The target is a GNAT family N-acetyltransferase from Alphaproteobacteria.

Target sequence: MALAIRIVRETPDQPDVRAELKVFDDWYHATYPAESIHTLALTELMAPNVTFFAARDRDGQLLGFGALVECGDYAEIKRMYVSQAARGMKVSRRILERLEAHAISRGFKVIRLETGPLQPEALGLYRTHGYQSIPHYGDYDPNDPNSLCFEKRLGDQ

Starting minibinder: SLEKLLKDLKDFPIDIPNKIEEFKEIAKEANPDALPEFIAYKLKNLIKDVNEFSKDFNKRLKKILQ

Predicted structure:
């Protein structure tokens, strides 16, 4: 059963968030070649068009996070992360719902993301929540086998 | 056991006060033209959460009553 989890807009510039961003970065650099990595740096997560959300339990323990980037015609999910200790607690679904709610509240009709093939839990989450494969967008390289792009149309569900 | 099921029901984490507060915070900053769609999305997700709880509760109750 899911416990009370709060998903709240926060600054990413906090010690616990910075520590988990490093865990995220170390895993990505060990897993994918550098040219396949498109993560936002801490300063980029603080840009005006980016909203960062943290998931915390009732004791304030960081369970995960995600960011929404406003890209004009669409919103983009970045830095989707759930800590190892929080796996199996449906935290990723809660974060995804919060990001989608935010995109909808901002007036977006389309939400997009890019992820890699070595993240089967993330792929399963998106595919079961109405995300569909699309051609590469923005600066993502269509010839990169480590780049998988997805899209969901908001508000028509 | 029935005791465990009743304990889990008592501790069930559909935290309505928190969901209301989150709704208010988002609504204050929302694009006004997006409010009907935002409200519909939040209601859809709440209904989904209640249905998932009901299914889990009924499944566990059936096991106890066997």
């Amino acid at each position: 059963m899911a416990l009370a989890i709060r998903i709240v807009r926060e600054t990413p510039d906090q010690p616990d968030v910075r520590a988990e961003l490093k865990v995220f970065d170390d895993w990505y650099h060990a897993t994918y070649p550098a040219e396949s990595i498109h993560t936002l740096a801490l300063t980029e997560l603080m840009a005006p068009n980016v909203t960062f959300f943290a998931a915390r339990d009732r004791d304030g323990q960081l369970l995960g996070f995600g960011a929404l980037v406003e890209c004009g015609d669409y919103a983009e999910i970045k830095r989707m992360y759930v800590s190892q200790a929080a796996r199996g607690m449906k935290v990723s679904r809660r974060i995804l719902e919060r990001l989608e709610a935010h995109a909808i509240s901002r007036g977006f009709k389309v939400i997009r993301l890019e992820t890699g093939p070595l993240q089967p839990e993330a792929l399963g989450l998106y595919r079961t929540h109405g995300y569909q494969s699309i051609p590469h967008y923005g600066d993502y390289d269509p010839n990169d086998p480590n780049s998988l792009c997805f899209e969901k149309r908001l508000g028509d569900q | 056991s029935l005791e465990k099921l009743l304990k889990d029901l008592k501790d069930f984490p559909i935290d309505i006060p928190n969901k209301i507060e989150e709704f208010k915070e988002i609504a204050k900053e929302a694009n006004p033209d997006a409010l009907p769609e935002f409200i519909a999305y939040k209601l859809k997700n709440l209904i989904k959460d209640v249905n998932e709880f009901s299914k889990d509760f009924n499944k566990r109750l059936k096991k106890i009553l066997q």

Every structure and every change in binding described here comes from computation, not from experiment.

## Variant 1: I26→L/E29→K

With I26→L/E29→K in its first helix, the binder is predicted to bind worse than the starting design. Originally I26 rests against target R98, and E29 forms a salt bridge with target R9. Lysine would face that arginine with a positive charge, while leucine reshapes the neighboring contact. The variant cannot be placed reliably, and either mutation could be responsible. The starting design remains the parent, on which the next variant is built.

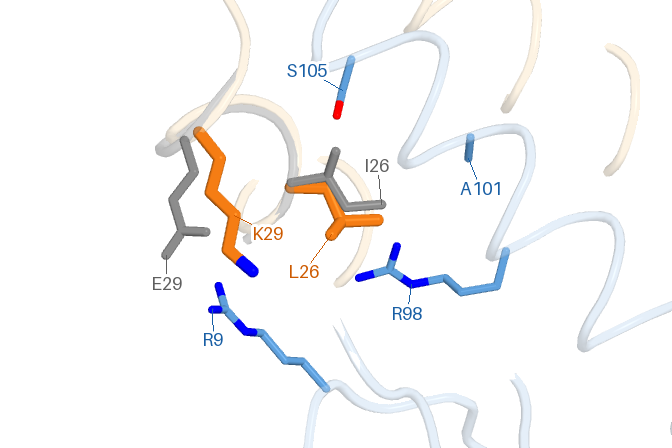
I26→L/E29→K laid onto the parent's pose near target R9, R98, A101 and S105, with old side chains gray, new ones orange and target residues blue. Each close-up shows one of several predicted models, with close polar atoms joined by dashes; the text follows the consensus of the predictions, so the two can differ.

## Variant 2: N31→K/K48→R

N31→K/K48→R outperforms the parent in silico. In the binder's loop, K31 keeps the backbone hydrogen bond to target S105 and also leans against R106. On the second helix, R48 still sits near the positive target R93, but now lies against it and forms a salt bridge with E97. Arginine's broad, flat end suits such mixed surroundings, though the gain could come from either mutation. Both are carried forward.

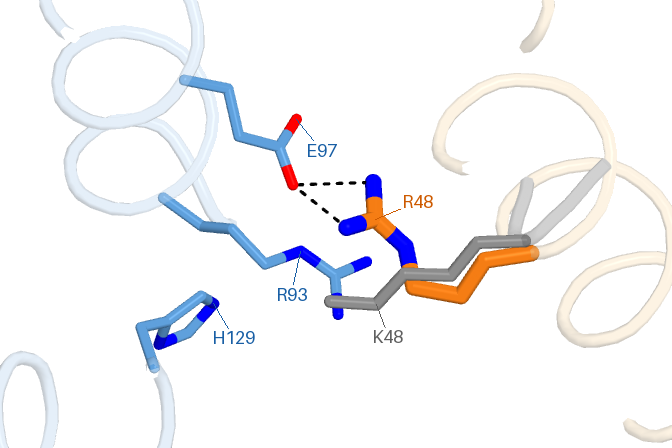
K48→R with target R93, E97 and H129.

## Variant 3: Y41→F

Y41→F, in the second helix, is predicted to bind worse. The parent's tyrosine covers target E100, A101 and I104 and hydrogen bonds to E100. Phenylalanine keeps the ring but lacks the hydroxyl, and no dependable binding mode emerges. The hydrogen bond may help position this particular parent, which is retained.

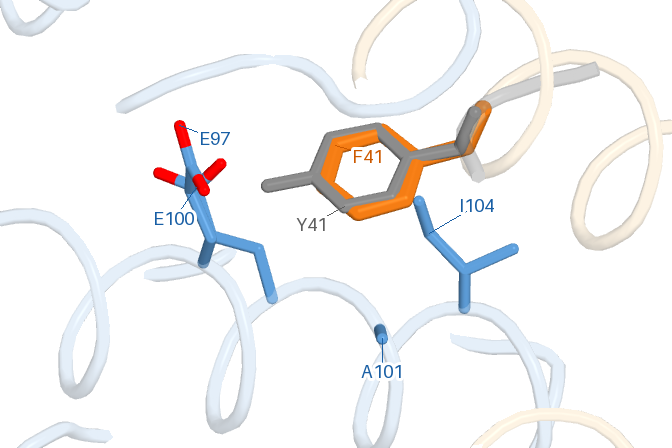
Y41→F with target E97, E100, A101 and I104.

## Variant 4: D11→N/Y41→F

The pair D11→N/Y41→F underperforms by a wide margin in silico. Binder D11, in the first helix, has no lasting contact to lose, whereas F41 again gives up the bond to target E100. The variant's placement is uncertain, and the parent's contacts do not explain the larger drop. Neither mutation is kept.

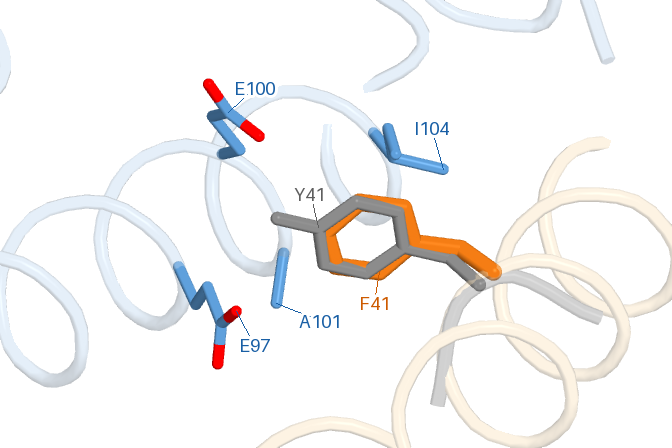
Y41→F beside target E97, E100, A101 and I104.

## Variant 5: E29→Y

E29→Y is predicted to bind worse and is dropped. In this parent, E29 only grazes target R9 and R106. A bulky, neutral ring may suit these arginines less than a carboxylate does, but without a trustworthy model of the complex, that remains an inference.

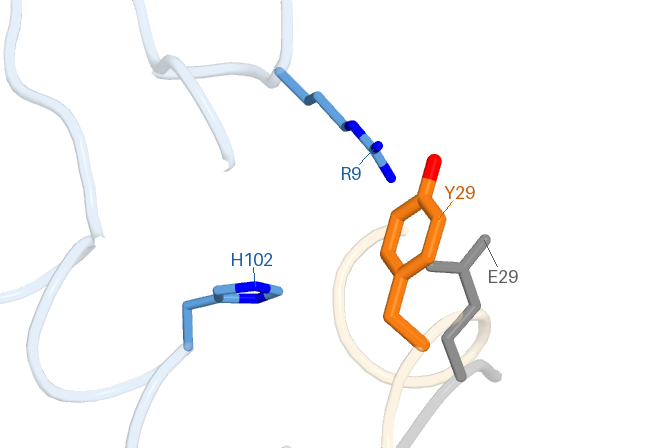
E29→Y near target R9 and H102.

## Variant 6: D15→E/Y41→F

Combining D15→E/Y41→F gives a binder that underperforms in silico. D15, in the first helix, just brushes target A4, and glutamate extends it by one carbon. F41 once more removes the hydroxyl that bonds to target E100. No convincing pose results, and the effect of E15 cannot be separated out. The parent stays.

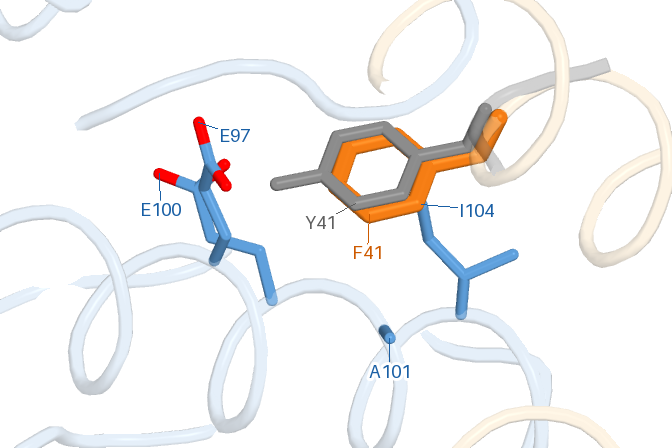
Y41→F alongside target E97, E100, A101 and I104.

## Variant 7: K10→D

The charge reversal K10→D is predicted to bind worse, so it is discarded. Binder K10 makes no steady contact from its place in the first helix, and D10 only skims target R58. The contacts do not explain the loss, although aspartate is generally less comfortable in a helix than lysine.

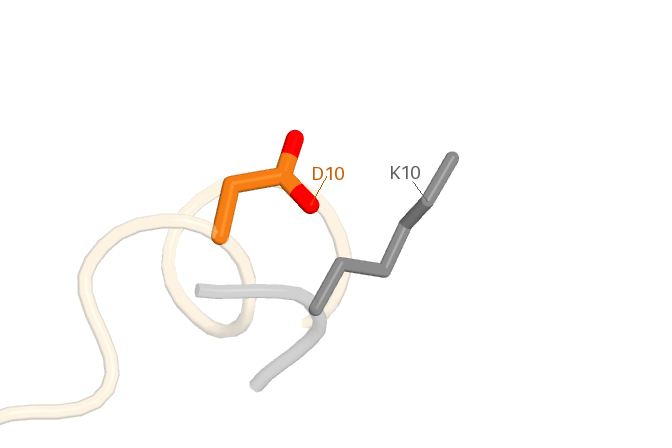
K10→D, with no target residue close enough to be drawn.

## Variant 8: P13→I

P13→I outperforms the parent in silico and is adopted. The proline touches target A2, yet the isoleucine has no persistent contact at all. The gains appear at binder D15, which now settles against target L3 and A4 and hydrogen bonds to the backbone of I5. Proline lacks the backbone NH that a helix needs, so removing it plausibly lets the first helix lie better along the target's N-terminal segment.

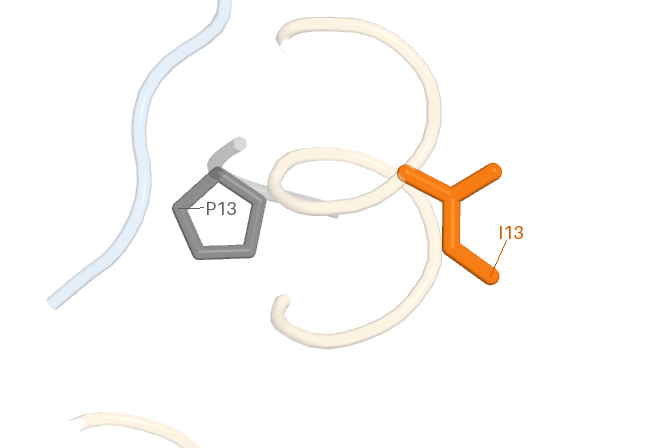
P13→I with the old binder laid onto the new pose, and no target residue near enough to be drawn.

## Variant 9: D15→Y/E29→M

With D15→Y/E29→M, the binder is predicted to bind worse. D15 touches target L3 and A4, bonds to the I5 backbone and forms a salt bridge with R94; tyrosine retains only the L3 contact. M29 trades the salt bridge with target R9 for packing against R9 and H102 and a backbone hydrogen bond to R106. The new contacts, including some elsewhere on the first helix, apparently do not compensate for the two carboxylates. The parent is unchanged.

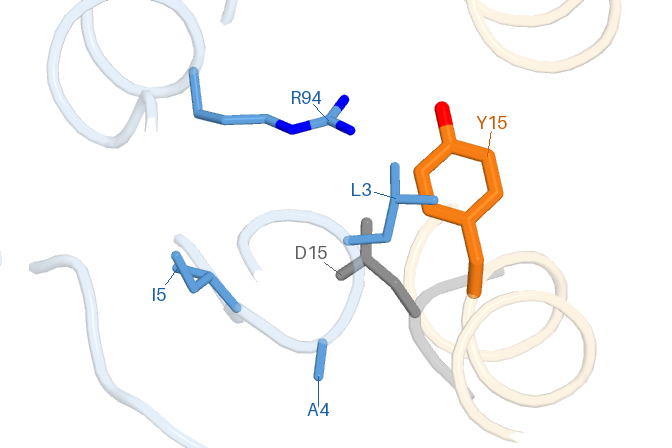
D15→Y with target L3, A4, I5 and R94.

## Variant 10: A30→V/E37→K

A30→V/E37→K is predicted to bind far worse and is set aside. In the parent, the loop residue A30 sits against target S105, where a branched valine may be too large. E37, on the second helix, touches target I104, bonds to the G155 backbone and forms a salt bridge with K109, which a lysine would repel. Crowding and repulsion are both plausible, but the variant has no reliable pose to distinguish them.

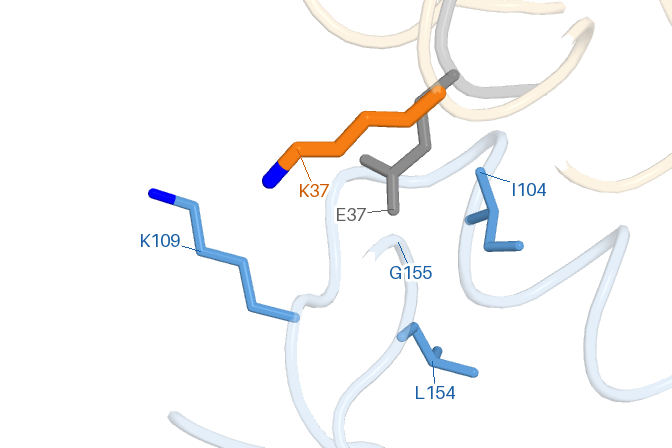
E37→K with target I104, K109, L154 and G155.

## Variant 11: N18→D/I26→D

N18→D/I26→D performs about like the parent in silico. Binder D18 stays against target R6 but loses its contact and backbone hydrogen bond with I5, as one might expect when an amide donor is removed. D26 turns the packing against target R98 into a salt bridge and also hydrogen bonds to H102. Gains and losses may cancel, and the pair is not kept.

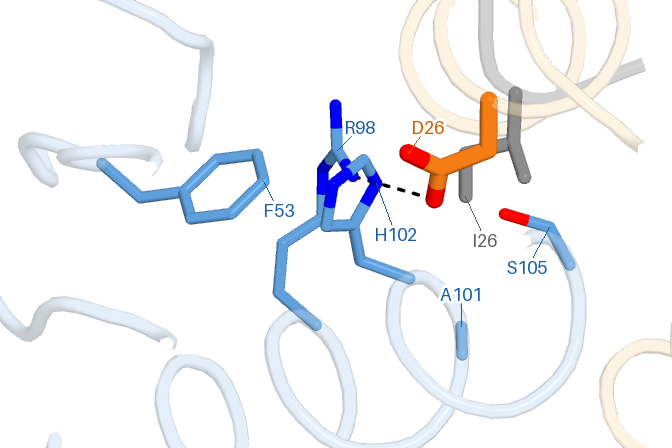
I26→D with target R98, A101, H102 and S105.

## Variant 12: D15→E

On its own, D15→E underperforms in silico. The glutamate keeps target L3 and finds a salt bridge with R6, but gives up A4, the I5 backbone and R94. Binder E22 also loses its bonds to R94 and the I7 backbone. Since the charge is unchanged, side-chain length seems to matter here, and the parent keeps its aspartate.

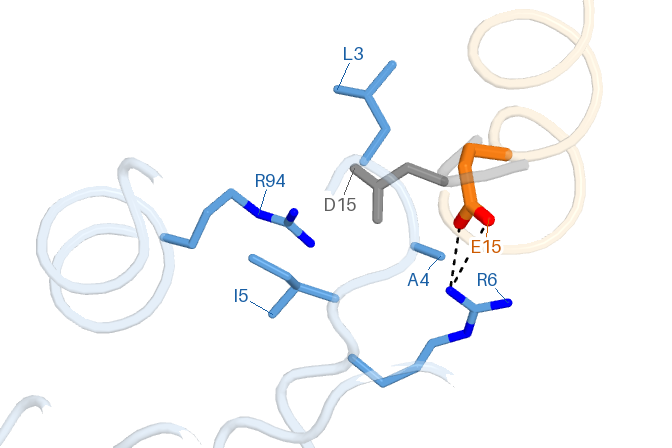
D15→E with target L3, A4, I5, R6 and R94.

## Variant 13: E22→I/I26→D

E22→I/I26→D is predicted to bind about as well as the parent. Binder E22 bonds to target R94 and the I7 backbone and lies against R98, whereas isoleucine rests on R6 and V8. D26 again pairs with R98, and binder E52 gains a salt bridge with target K90. These contacts may offset what is lost at positions 22 and 15, the latter letting go of L3, I5 and R94. The parent is retained.

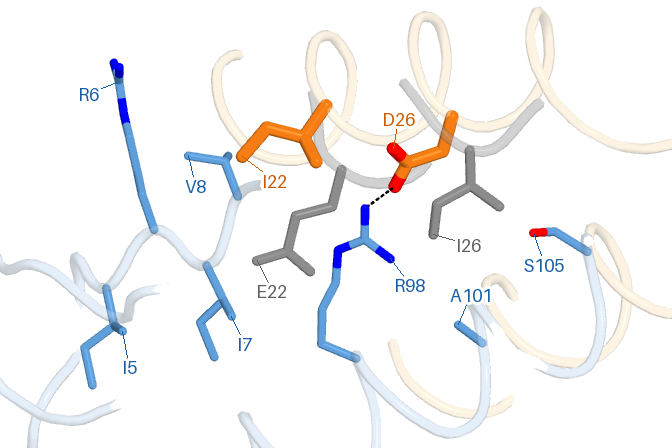
E22→I/I26→D with target R6, I7, V8 and R98.

## Variant 14: D11→N/E37→D

D11→N/E37→D is predicted to bind better. Binder D11 only skirts the target's N-terminal segment, while N11 makes firmer contact with A2. The shorter D37 keeps the salt bridge with target K109 and still touches G155, but loses I104 and the backbone hydrogen bond. With binder D15 and E22 also shedding contacts, the interface offers no clear account of the gain. Both mutations pass into the new parent, so N11, part of an unfavorable pair in variant 4, is acceptable in this setting.

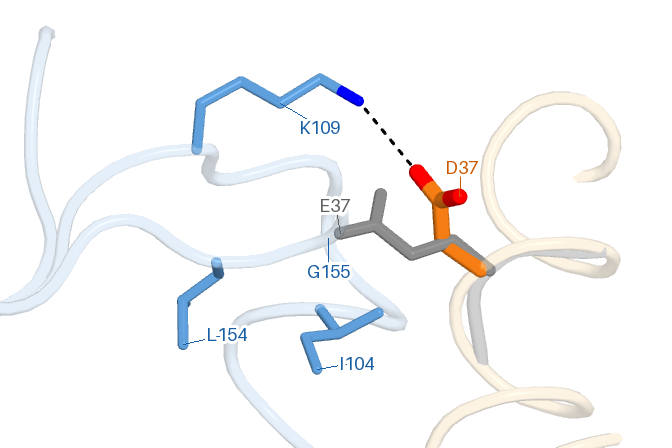
E37→D with target I104, K109, L154 and G155.

## Variant 15: K19→R/F38→A

K19→R/F38→A greatly outperforms the parent in silico. On the first helix, R19 lies against target R94 despite their shared charge, as arginines can when they stack. On the second, F38 touches target A101, whereas the small A38 meets I104 and S105. Binder I26 now reaches A101 and S105, and E29 switches its salt bridge from R9 to R98, while D37 loses its bridge to K109. Removing the ring may let the binder sit closer to the target helix, although neither mutation is tested alone. Both are kept.

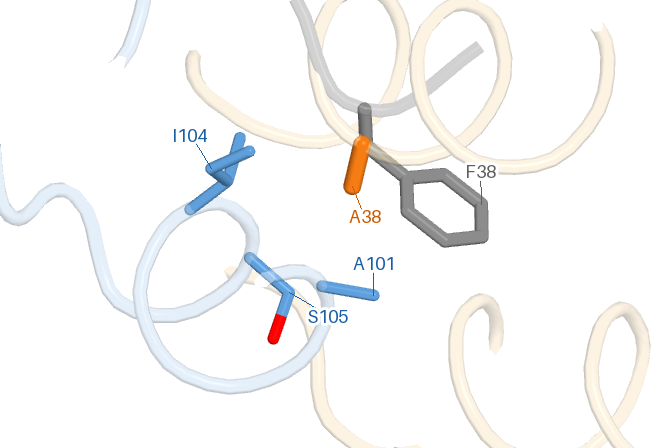
F38→A with target A101, I104 and S105.

## Variant 16: D8→S/Y41→F

D8→S/Y41→F leaves predicted binding essentially unchanged. Position 8 of the first helix has only glancing contact with the target's N-terminus in either form. F41 loses the hydrogen bond to target E100 but still covers E97, E100, A101 and I104. Unlike the earlier F41 variants, this one tolerates the loss, perhaps because the reshaped interface depends less on the hydroxyl. The parent stays.

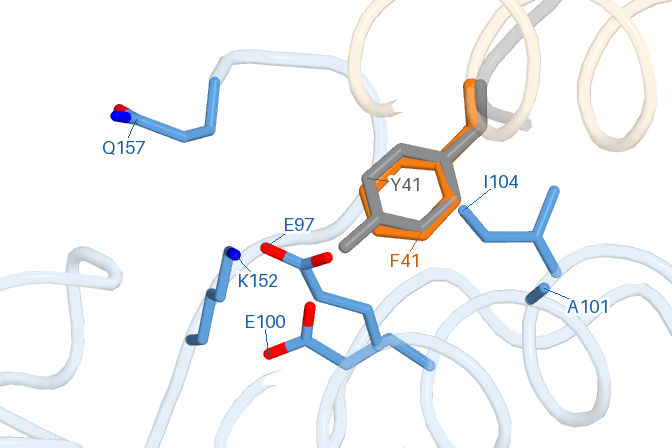
Y41→F with target E97, E100, A101, I104, K152 and Q157.

## Variant 17: E29→Q

E29→Q matches the parent in silico and is not adopted. Glutamine replaces the salt bridge to target R98 with a hydrogen bond, and preserves the bonds to H102 and R106. In this parent, shape and hydrogen bonding at position 29 seem to matter more than charge.

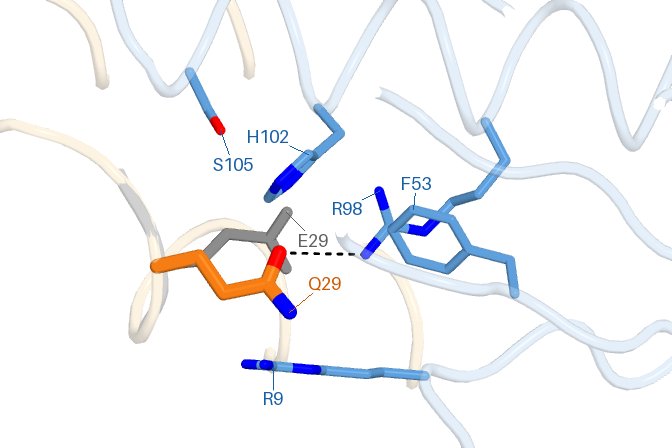
E29→Q with target R9, R98, H102 and S105.

## The final design

The best design is variant 15, which carries D11→N/P13→I/K19→R/N31→K/E37→D/F38→A/K48→R. It has a confidently modelled interface and is predicted to bind far better than the starting design.

Final sequence: SLEKLLKDLKNFIIDIPNRIEEFKEIAKEAKPDALPDAIAYKLKNLIRDVNEFSKDFNKRLKKILQ

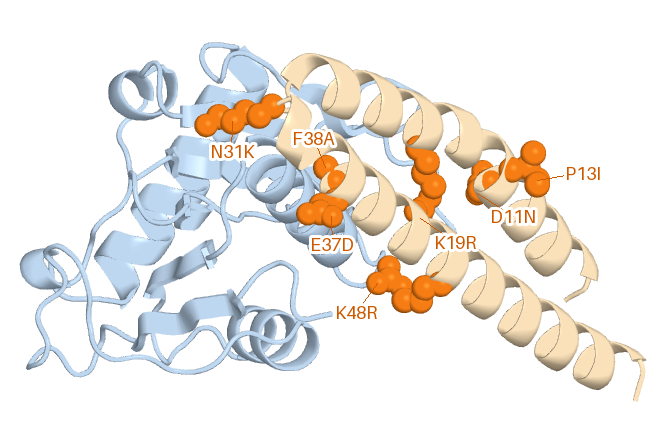
The final complex, with the target pale blue, the binder pale orange and side chains that differ from the start as orange spheres.

## What the target wants

The predictions favor a binder that grips both the target's N-terminal segment and its helix from R93 to R106. Along the N-terminal segment, small polar binder residues reach the target backbone: N11 bonds to A2, and D15 and N18 bond to I5. Aspartate is preferred to glutamate at 15, and isoleucine to proline at 13.

Along the target helix, binder D15 and E22 pair with R94, E29 with R98, and D49 and E52 with R93. Glutamine also serves at 29, and positions 22 and 26 tolerate a joint swap of nonpolar and acidic character. The favored designs have arginine at 19 and 48, lying against target R94 and pairing with E97 respectively, and K31 beside R106, although each arrives with a second mutation.

Around target A101, I104 and S105, the models favor close packing by binder I26, alanines at 30, 34 and 38, and an aromatic ring at 41, where tyrosine is the safer choice. They disfavor tyrosine at 29 and aspartate at 10. On the evidence of paired mutations only, they also argue against bulk at 15 or 30 and lysine at 29 or 37, where it would face the target's own positive charges.